# Shaping a minibinder for a Herbaspirillum anti-anti-sigma factor

A glutamine sits between two leucines on a helix of the anti-anti-sigma regulatory factor from Herbaspirillum, offering hydrogen bonds amid greasy neighbours. The surface around it was the site for a 91-residue minibinder.

Target sequence: MPLTQSTRDGHLRLLVNGGFTIFQAAEYKPQLLGVIDNADEMLEMDLSGVDEIDTTGLQLLLLMKREAALQYKQLFFNGISPAVQNVIDMLHLQGTFDIQPSIQGLA

Starting binder: MRLEELLEDIFDPDREDAPRYVGREALRAARREAKERFERAGFGPLAERLARATGSFHAHSRALGLSPEEIEEDRRIFRRALREAVEEALR

Here is the predicted structure of the unmutated complex.
């Protein structure tokens, strides 16, 4: 499945595989909001399997951040693919998503 | 053409107020038009990447069912981000 849920250390974790673009948005939005609803106090998102992302994908992540904040839940992005990293870096959005590259400032 | 004018044009809310539906053909048309705008403005080497990144912003927002406040917040974020990215790429 392109969206896979699991529990790690008592916290809900969501893995995304494949495209995260306008072509997935209508299907993914209700599922992602539902995952936030079911999370207790935090949700981890792993984007390491994402092979394409566009503006719609980024807007969907912003929507999730807003929804999690409204529910007083934390949303962490703890894995990102080169495709996601490239777009985030190109648009200078690292601070917006609190995403750290796999190559820390030590490289 | 100045970068600021291009970004205002790309994110213009009155620009053929987003198609009433979102589909592959509508998206392709919007991306082609954006690419042509970037090419005419002198950003040819970046046009494909910029067009793909900006997409049909208003169509995307409508497809996601965003509130007017959310749309405006996202627009502000992306306009700033694109300005910085293009300026960096041109240095």
């Amino acid at each position: 499945m392109p969206l896979t849920q699991s529990t790690r250390d008592g916290h809900l974790r969501l893995l995304v595989n494949g495209g995260f673009t306008i072509f997935q948005a209508a299907e993914y939005k209700p599922q992602l909001l539902g995952v936030i609803d079911n999370a207790d106090e935090m949700l981890e998102m792993d984007l390491s399997g994402v092979d394409e992302i566009d503006t719609t994908g980024l807007q969907l992540l912003l929507l999730m951040k807003r929804e999690a904040a409204l529910q007083y839940k934390q949303l962490f992005f703890n894995g990102i693919s080169p495709a996601v990293q490239n777009v985030i870096d190109m648009l200078h959005l690292q601070g917006t998503f609190d995403i750290q590259p796999s190559i820390q400032g030590l490289a | 053409m100045r970068l600021e004018e291009l970004l205002e044009d790309i994110f213009d809310p009155d620009r053929e107020d987003a198609p009433r539906y979102v589909g592959r053909e509508a998206l392709r048309a919007a991306r082609r038009e954006a690419k042509e705008r970037f090419e005419r403005a002198g950003f040819g080497p970046l046009a494909e990447r910029l067009a793909r990144a900006t997409g049909s912003f208003h169509a995307h927002s409508r497809a996601l069912g965003l509130s007017p406040e959310e749309i405006e917040e996202d627009r502000r974020i992306f306009r700033r981000a694109l300005r910085e990215a293009v300026e960096e790429a041109l240095r």

That glutamine is Gln59. At the start, the binder's Ser61 and Asp74 hydrogen-bonded to it, while Phe57, Leu64 and Phe78 lay against it. Binder helices 3 and 4 made most of the interface, with helix 2 and a loop reaching the target's Ile22 and Phe23.

Each variant was built on the best design so far, the current lead. All structures and binding changes here were computed predictions, not measurements.

## 1. S61N and D74E

Swapping in S61N and D74E gave a far weaker predicted binder. The binder's Ser61 and Asp74 had hydrogen-bonded to target Gln59, and Asp74 had formed a salt bridge with Arg66. The variant could not be placed reliably on the target. Both substitutions lengthen a polar side chain, so reach may matter here, though neither was tested alone.

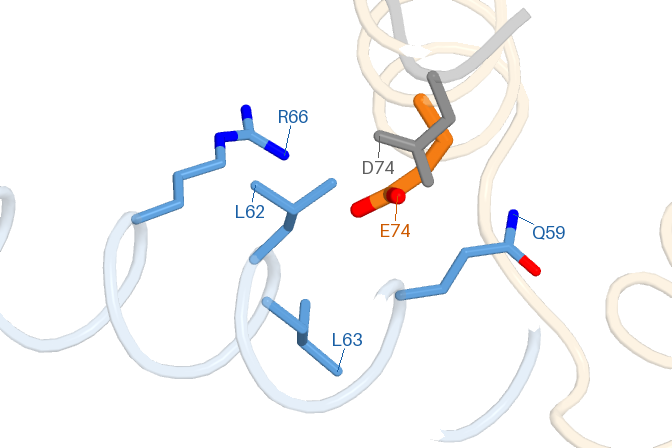
D74E, with the old side chain in gray, the new one in orange, and target Gln59, Leu62, Leu63 and Arg66 in blue. In every panel, a dashed line is a polar contact in that particular model; the description keeps to bonds found in a majority of the models.

## 2. G23S and A81G

For G23S with A81G, the predicted outcome was a gain of affinity. Ser23, in a binder loop, grazed target Phe23, where glycine had made no lasting contact. On helix 4, Ala81 had rested on target Leu93, whereas Gly81 only brushed Met90, Leu91 and His92. The binder's Asp74 also gained contact with Leu62, so losing a methyl group may have let the helix settle better. Both substitutions were carried forward.

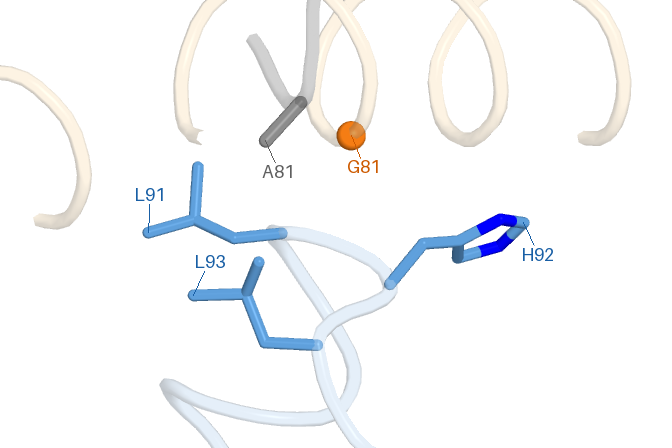
A81G beside target Leu91, His92 and Leu93.

## 3. H60L and S61Y

Put simply, H60L and S61Y were predicted to make the binder stick far less tightly. On helix 3, His60 had lain against target Ile22, Asp54, Thr55 and Thr56, while Ser61 bonded to Gln59. No dependable bound structure emerged. A tyrosine ring may be too large for the serine's place, but the two effects could not be separated.

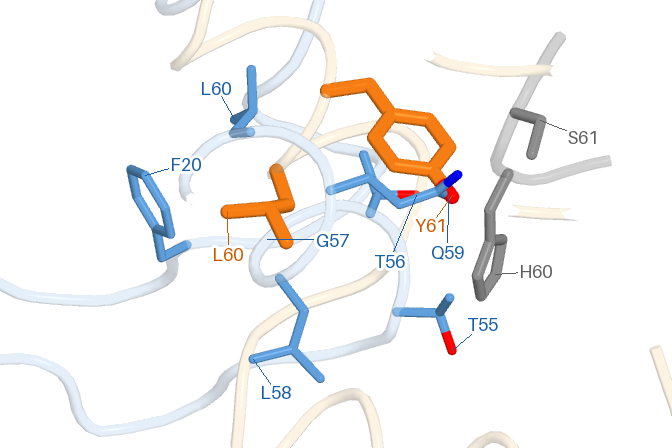
H60L and S61Y laid onto the earlier design's pose, near target Thr55, Thr56, Gln59 and Leu60.

## 4. F78V and G81L

The F78V and G81L variant was expected to bind far more weakly than the current lead. The binder's Phe78 had nestled among target Thr55, Leu58, Gln59, Leu62 and Leu93. The new complex was too uncertain to read, but valine plausibly underfilled that patch while leucine added bulk one helical turn away.

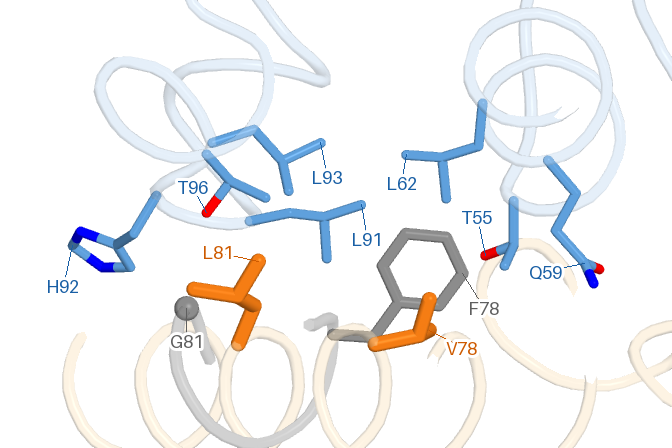
F78V and G81L facing target Thr55, Gln59, Leu62 and Leu93.

## 5. H60D and A85T

With H60D and A85T swapped in, modelled binding ended up much like that of the current lead. The binder's Asp60 hydrogen-bonded to target Thr55 and Thr56, but left Ile22 and brought a negative charge close to Asp54. On helix 4, Thr85 bonded to target His92 and the Met90 backbone, where alanine had simply touched His92. Packing on Leu62, Leu91 and Leu93 diminished elsewhere. Gains and costs may have cancelled, and neither substitution was kept.

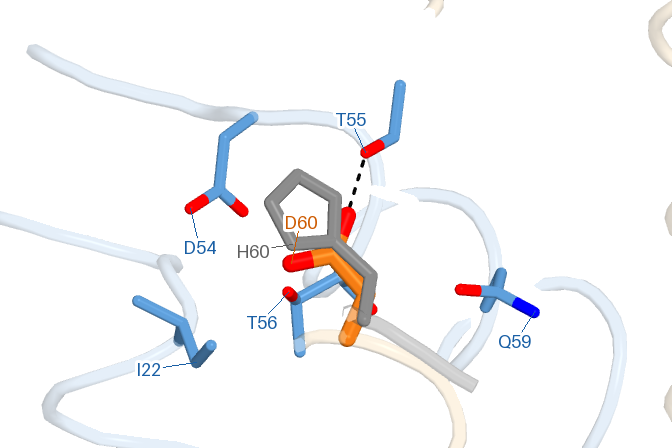
H60D near target Ile22, Asp54, Thr55 and Thr56.

## 6. S23G and H60L

The prediction for S23G with H60L was a loss of affinity. Binder position 23 skimmed target Phe23 either way. Leu60 kept the histidine's contacts with target Ile22, Thr55 and Thr56 but not Asp54. Leucine may suit this partly polar spot poorly, although the loop change could also have contributed.

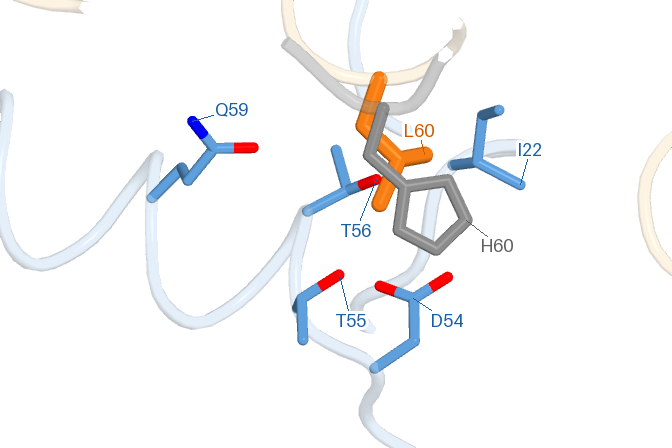
H60L near target Ile22, Asp54, Thr55 and Thr56.

## 7. R24V and G81Y

R24V and G81Y loosened the binder's predicted grip. On helix 2, Val24 leaned on target Phe23 as arginine had. Tyr81 pressed against target Leu91 and Leu93, but the binder's Asp74 lost its packing on Leu62, as did Glu84 on His92. The ring may have gained local contact at the expense of the rest of helix 4.

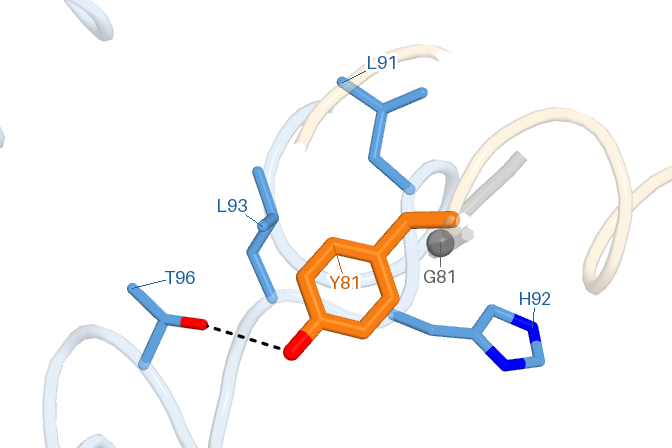
G81Y beside target Leu91, His92, Leu93 and Thr96.

## 8. F78R

The F78R variant was expected to show weaker binding than the current lead. Arg78 hydrogen-bonded to target Thr55 but gave up the phenylalanine's contacts with Leu58, Gln59, Leu62 and Leu93. The salt bridge from binder Asp74 to target Arg66 also disappeared. A charged group seems a poor substitute for an aromatic ring on this leucine-rich patch.

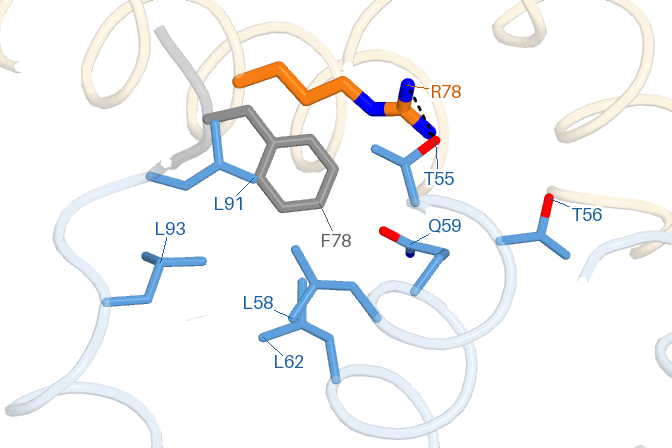
F78R among target Thr55, Leu58, Gln59, Leu62 and Leu93.

## 9. I77W

Swapping in I77W left a weaker predicted binder. Ile77, on helix 4, had sat against target Leu62. Tryptophan only skimmed Leu93 and Thr96, and the binder's Ala85 lost contact with His92. The larger side chain apparently could not use the isoleucine's place.

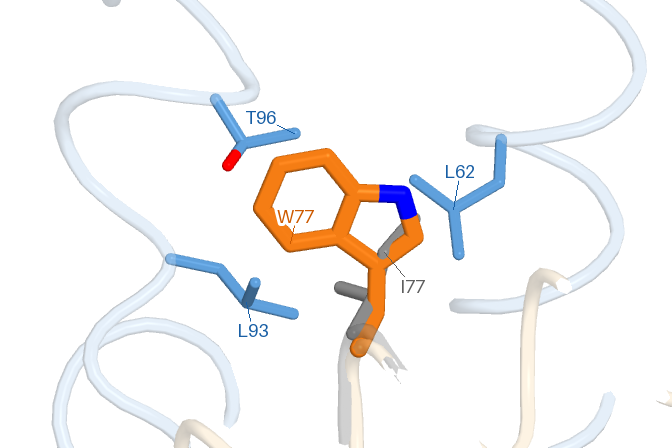
I77W near target Leu62, Leu93 and Thr96.

## 10. G81Y

For G81Y alone, the computed outcome was a large loss of affinity. Where glycine had made only glancing contact, Tyr81 lay on target His92 and Leu93 and hydrogen-bonded to Thr96. Yet the binder's Asp74 and Glu84 again lost their packing on Leu62 and His92, suggesting that bulk here disturbs the seating of helix 4. The contacts did not explain why the loss was milder alongside R24V.

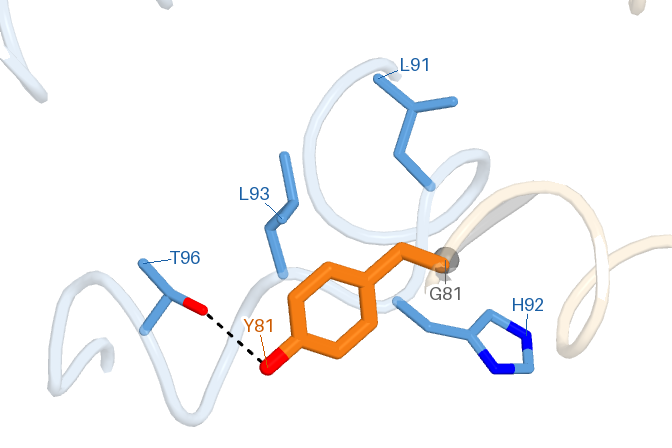
G81Y with target Leu91, His92, Leu93 and Thr96.

## 11. H60L and D74R

In short, H60L and D74R were predicted to make the binder hold on far less tightly. Its Asp74 had engaged target Gln59, Leu62 and Arg66. No trustworthy bound arrangement was found, but reversing the charge opposite Arg66 would probably turn attraction into repulsion, on top of any cost from Leu60.

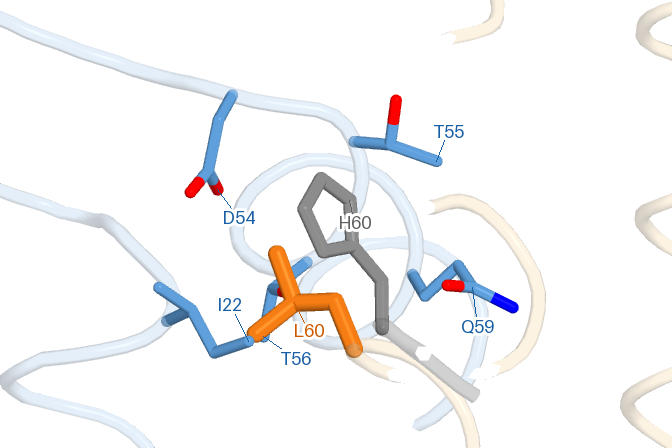
H60L laid onto the earlier design's pose, near target Ile22, Asp54, Thr55 and Thr56.

## 12. V22Q and I77E

The V22Q and I77E variant was expected to bind about on par with the current lead. In the binder loop, Val22 had covered target Ile22 and Phe23, whereas glutamine just brushed Phe23. Glu77 traded contact with target Leu62 for a hydrogen bond to Thr96, which may have offset the lost packing. Neither substitution was kept.

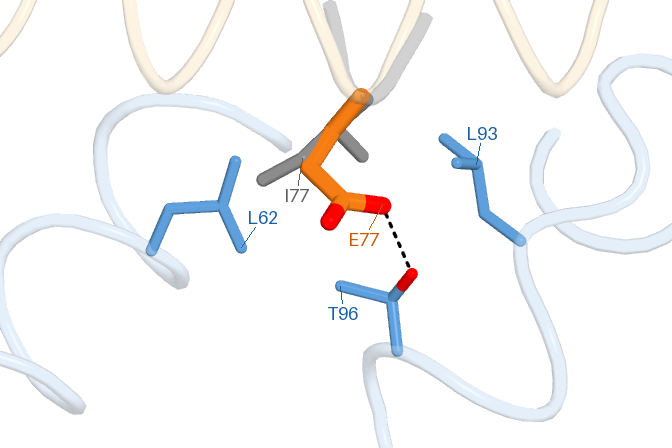
I77E near target Leu62, Leu93 and Thr96.

## 13. H60L and G81A

With H60L and G81A swapped in, the binder ended up weaker in the prediction. Leu60 touched target Ile22 and Thr56 but no longer Asp54 or Thr55. Ala81 met target Leu91 and Leu93, while the binder's Asp74 and Glu84 lost the same packing as with tyrosine at 81. Either substitution could have been responsible.

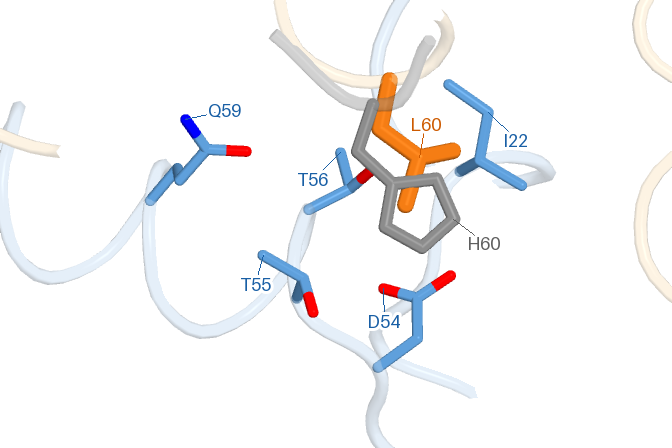
H60L beside target Ile22, Asp54, Thr55 and Thr56.

## 14. S23M and G81L

The predicted result of S23M with G81L was a large drop in affinity. The binder's Ser23 and Gly81 had touched the target only lightly, and the variant had no reliable pose to inspect. The result fitted the idea of crowding at position 81, although methionine may have shared the blame.

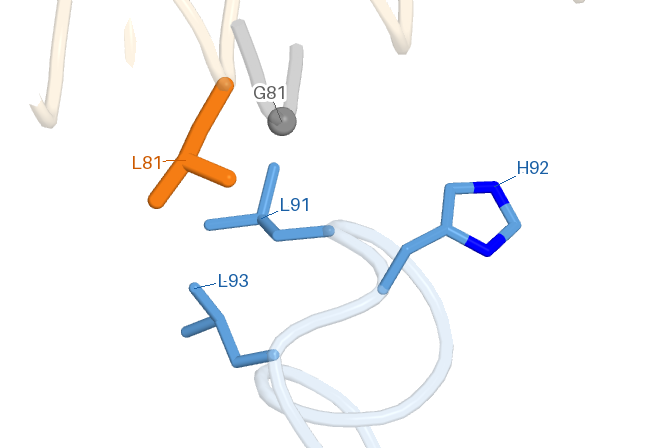
G81L beside target Leu91, His92 and Leu93.

## 15. S23L

Put simply, S23L made the modelled binder stick less tightly. Serine had grazed target Phe23, but leucine found no consistent partner, and the neighbouring binder Val22 lost contact with target Ile22. The effect may have been indirect, through the shape of the loop.

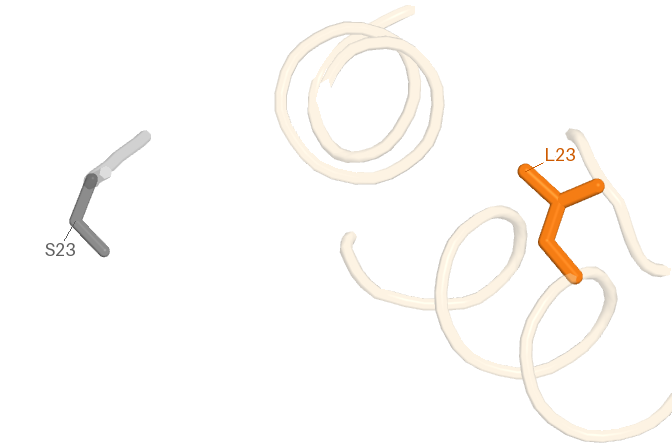
S23L, with the old binder laid onto the new pose and no target residue close enough to draw.

## 16. L50Y and H60F

The L50Y and H60F variant was expected to bind more strongly than the current lead. On helix 3, Tyr50 settled against target Met90, which leucine had hardly reached. Phe60 kept only Ile22 of the histidine's partners. The binder also gained a salt bridge from Arg52 to target Glu52, and backbone hydrogen bonds from Ala53 to Thr55 and Gly65 to Lys29, though Ala53 left Leu91.

Aromatic rings pair well with methionine and isoleucine, and may have seated the helix better. Neither substitution could be credited alone, and both were carried forward.

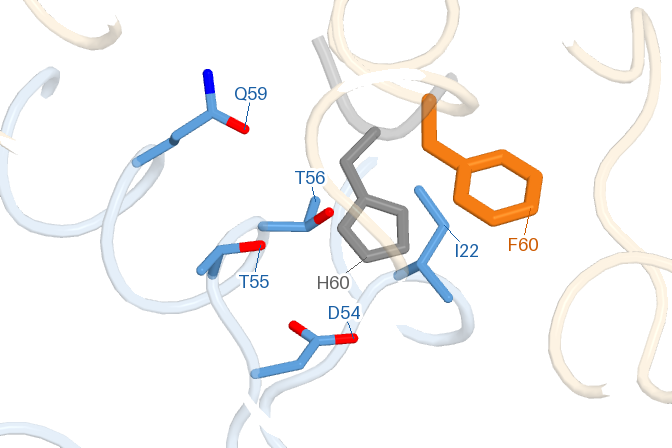
H60F near target Ile22, Asp54, Thr55 and Thr56.

## 17. S23G and D74N

Swapping in S23G and D74N produced a weaker predicted binder. Binder position 23 still brushed target Phe23. Asn74 kept the hydrogen bond to target Gln59 but lost the Arg66 salt bridge and the Leu62 contact, and nearby Gly65, Leu66 and Glu70 of the binder lost contacts too. Asparagine is close to aspartate in size, so the missing charge was a likely cause, though it was not isolated.

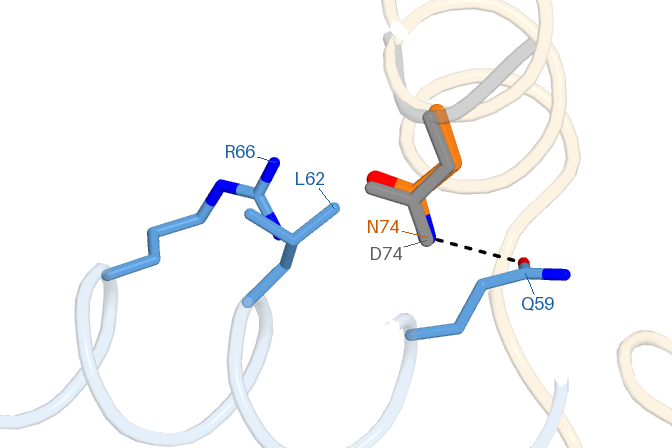
D74N facing target Gln59, Leu62 and Arg66.

## 18. L90R

For L90R, the predicted outcome was a gain of affinity. Position 90 lay in a loop at the binder's C-terminal end, and neither leucine nor arginine made lasting contact with the target, so the contacts did not explain the gain. The substitution was carried forward.

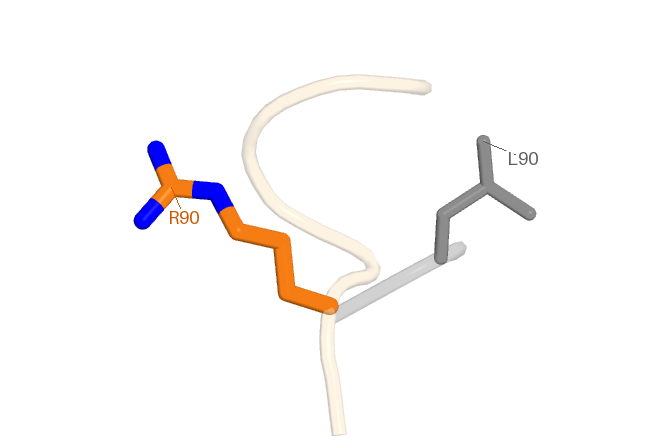
L90R, with the old binder laid onto the new pose and no target residue near enough to draw.

## 19. G81A

On its own, G81A was predicted to make the binder stick less tightly. Alanine rested on target Leu93, where glycine had skimmed Leu91 and His92. The binder's Tyr50 gained contact with Leu91, but Leu82 lost it, and Glu84 lost its packing on His92. Even a methyl group seemed to unsettle helix 4, which supports a role for A81G in variant 2.

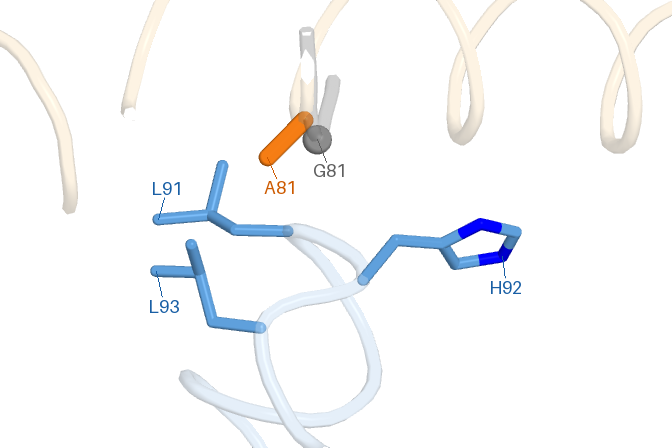
G81A beside target Leu91, His92 and Leu93.

## The final design

The best design was variant 18, carrying G23S, L50Y, H60F, A81G and L90R. It was predicted to bind far better than the starting binder, with a confidently modelled interface.

Final sequence: MRLEELLEDIFDPDREDAPRYVSREALRAARREAKERFERAGFGPLAERYARATGSFHAFSRALGLSPEEIEEDRRIFRRGLREAVEEARR

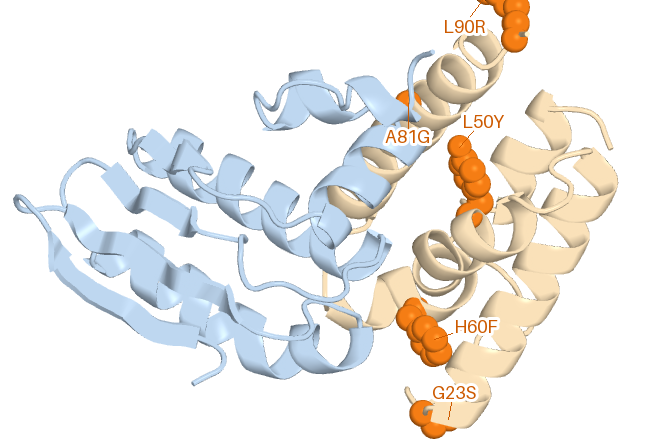
The final complex, with the target in pale blue, the binder in pale orange and side chains that differ from the start as orange spheres.

## What this target wants

At the centre, the predictions favor aspartate at binder position 74, linking target Gln59 and Arg66, with Glu70 and Glu73 adding salt bridges to that arginine. Beside it they favor phenylalanine at 78, covering target Leu58, Leu62 and Leu93. Position 81 did best as glycine, apparently letting helix 4 lie well along the target from Leu62 to His92.

On helix 3, the predictions favor the aromatic pair Tyr50 and Phe60, against target Met90 and Ile22. Serine is the safer choice at binder positions 61 and 23, though most of that evidence came from paired substitutions. Arg90 helped for no visible reason, and positions 22 and 77 tolerated a joint polar swap.

The predictions argue against alanine or anything larger at 81, valine or arginine at 78, tryptophan at 77, leucine at 23, and changes to the charge or length of Asp74. Leucine at 60 appeared only in variants predicted to be weaker, though never alone. A new local contact often came with losses elsewhere, so each side chain is best judged by its effect on the whole interface.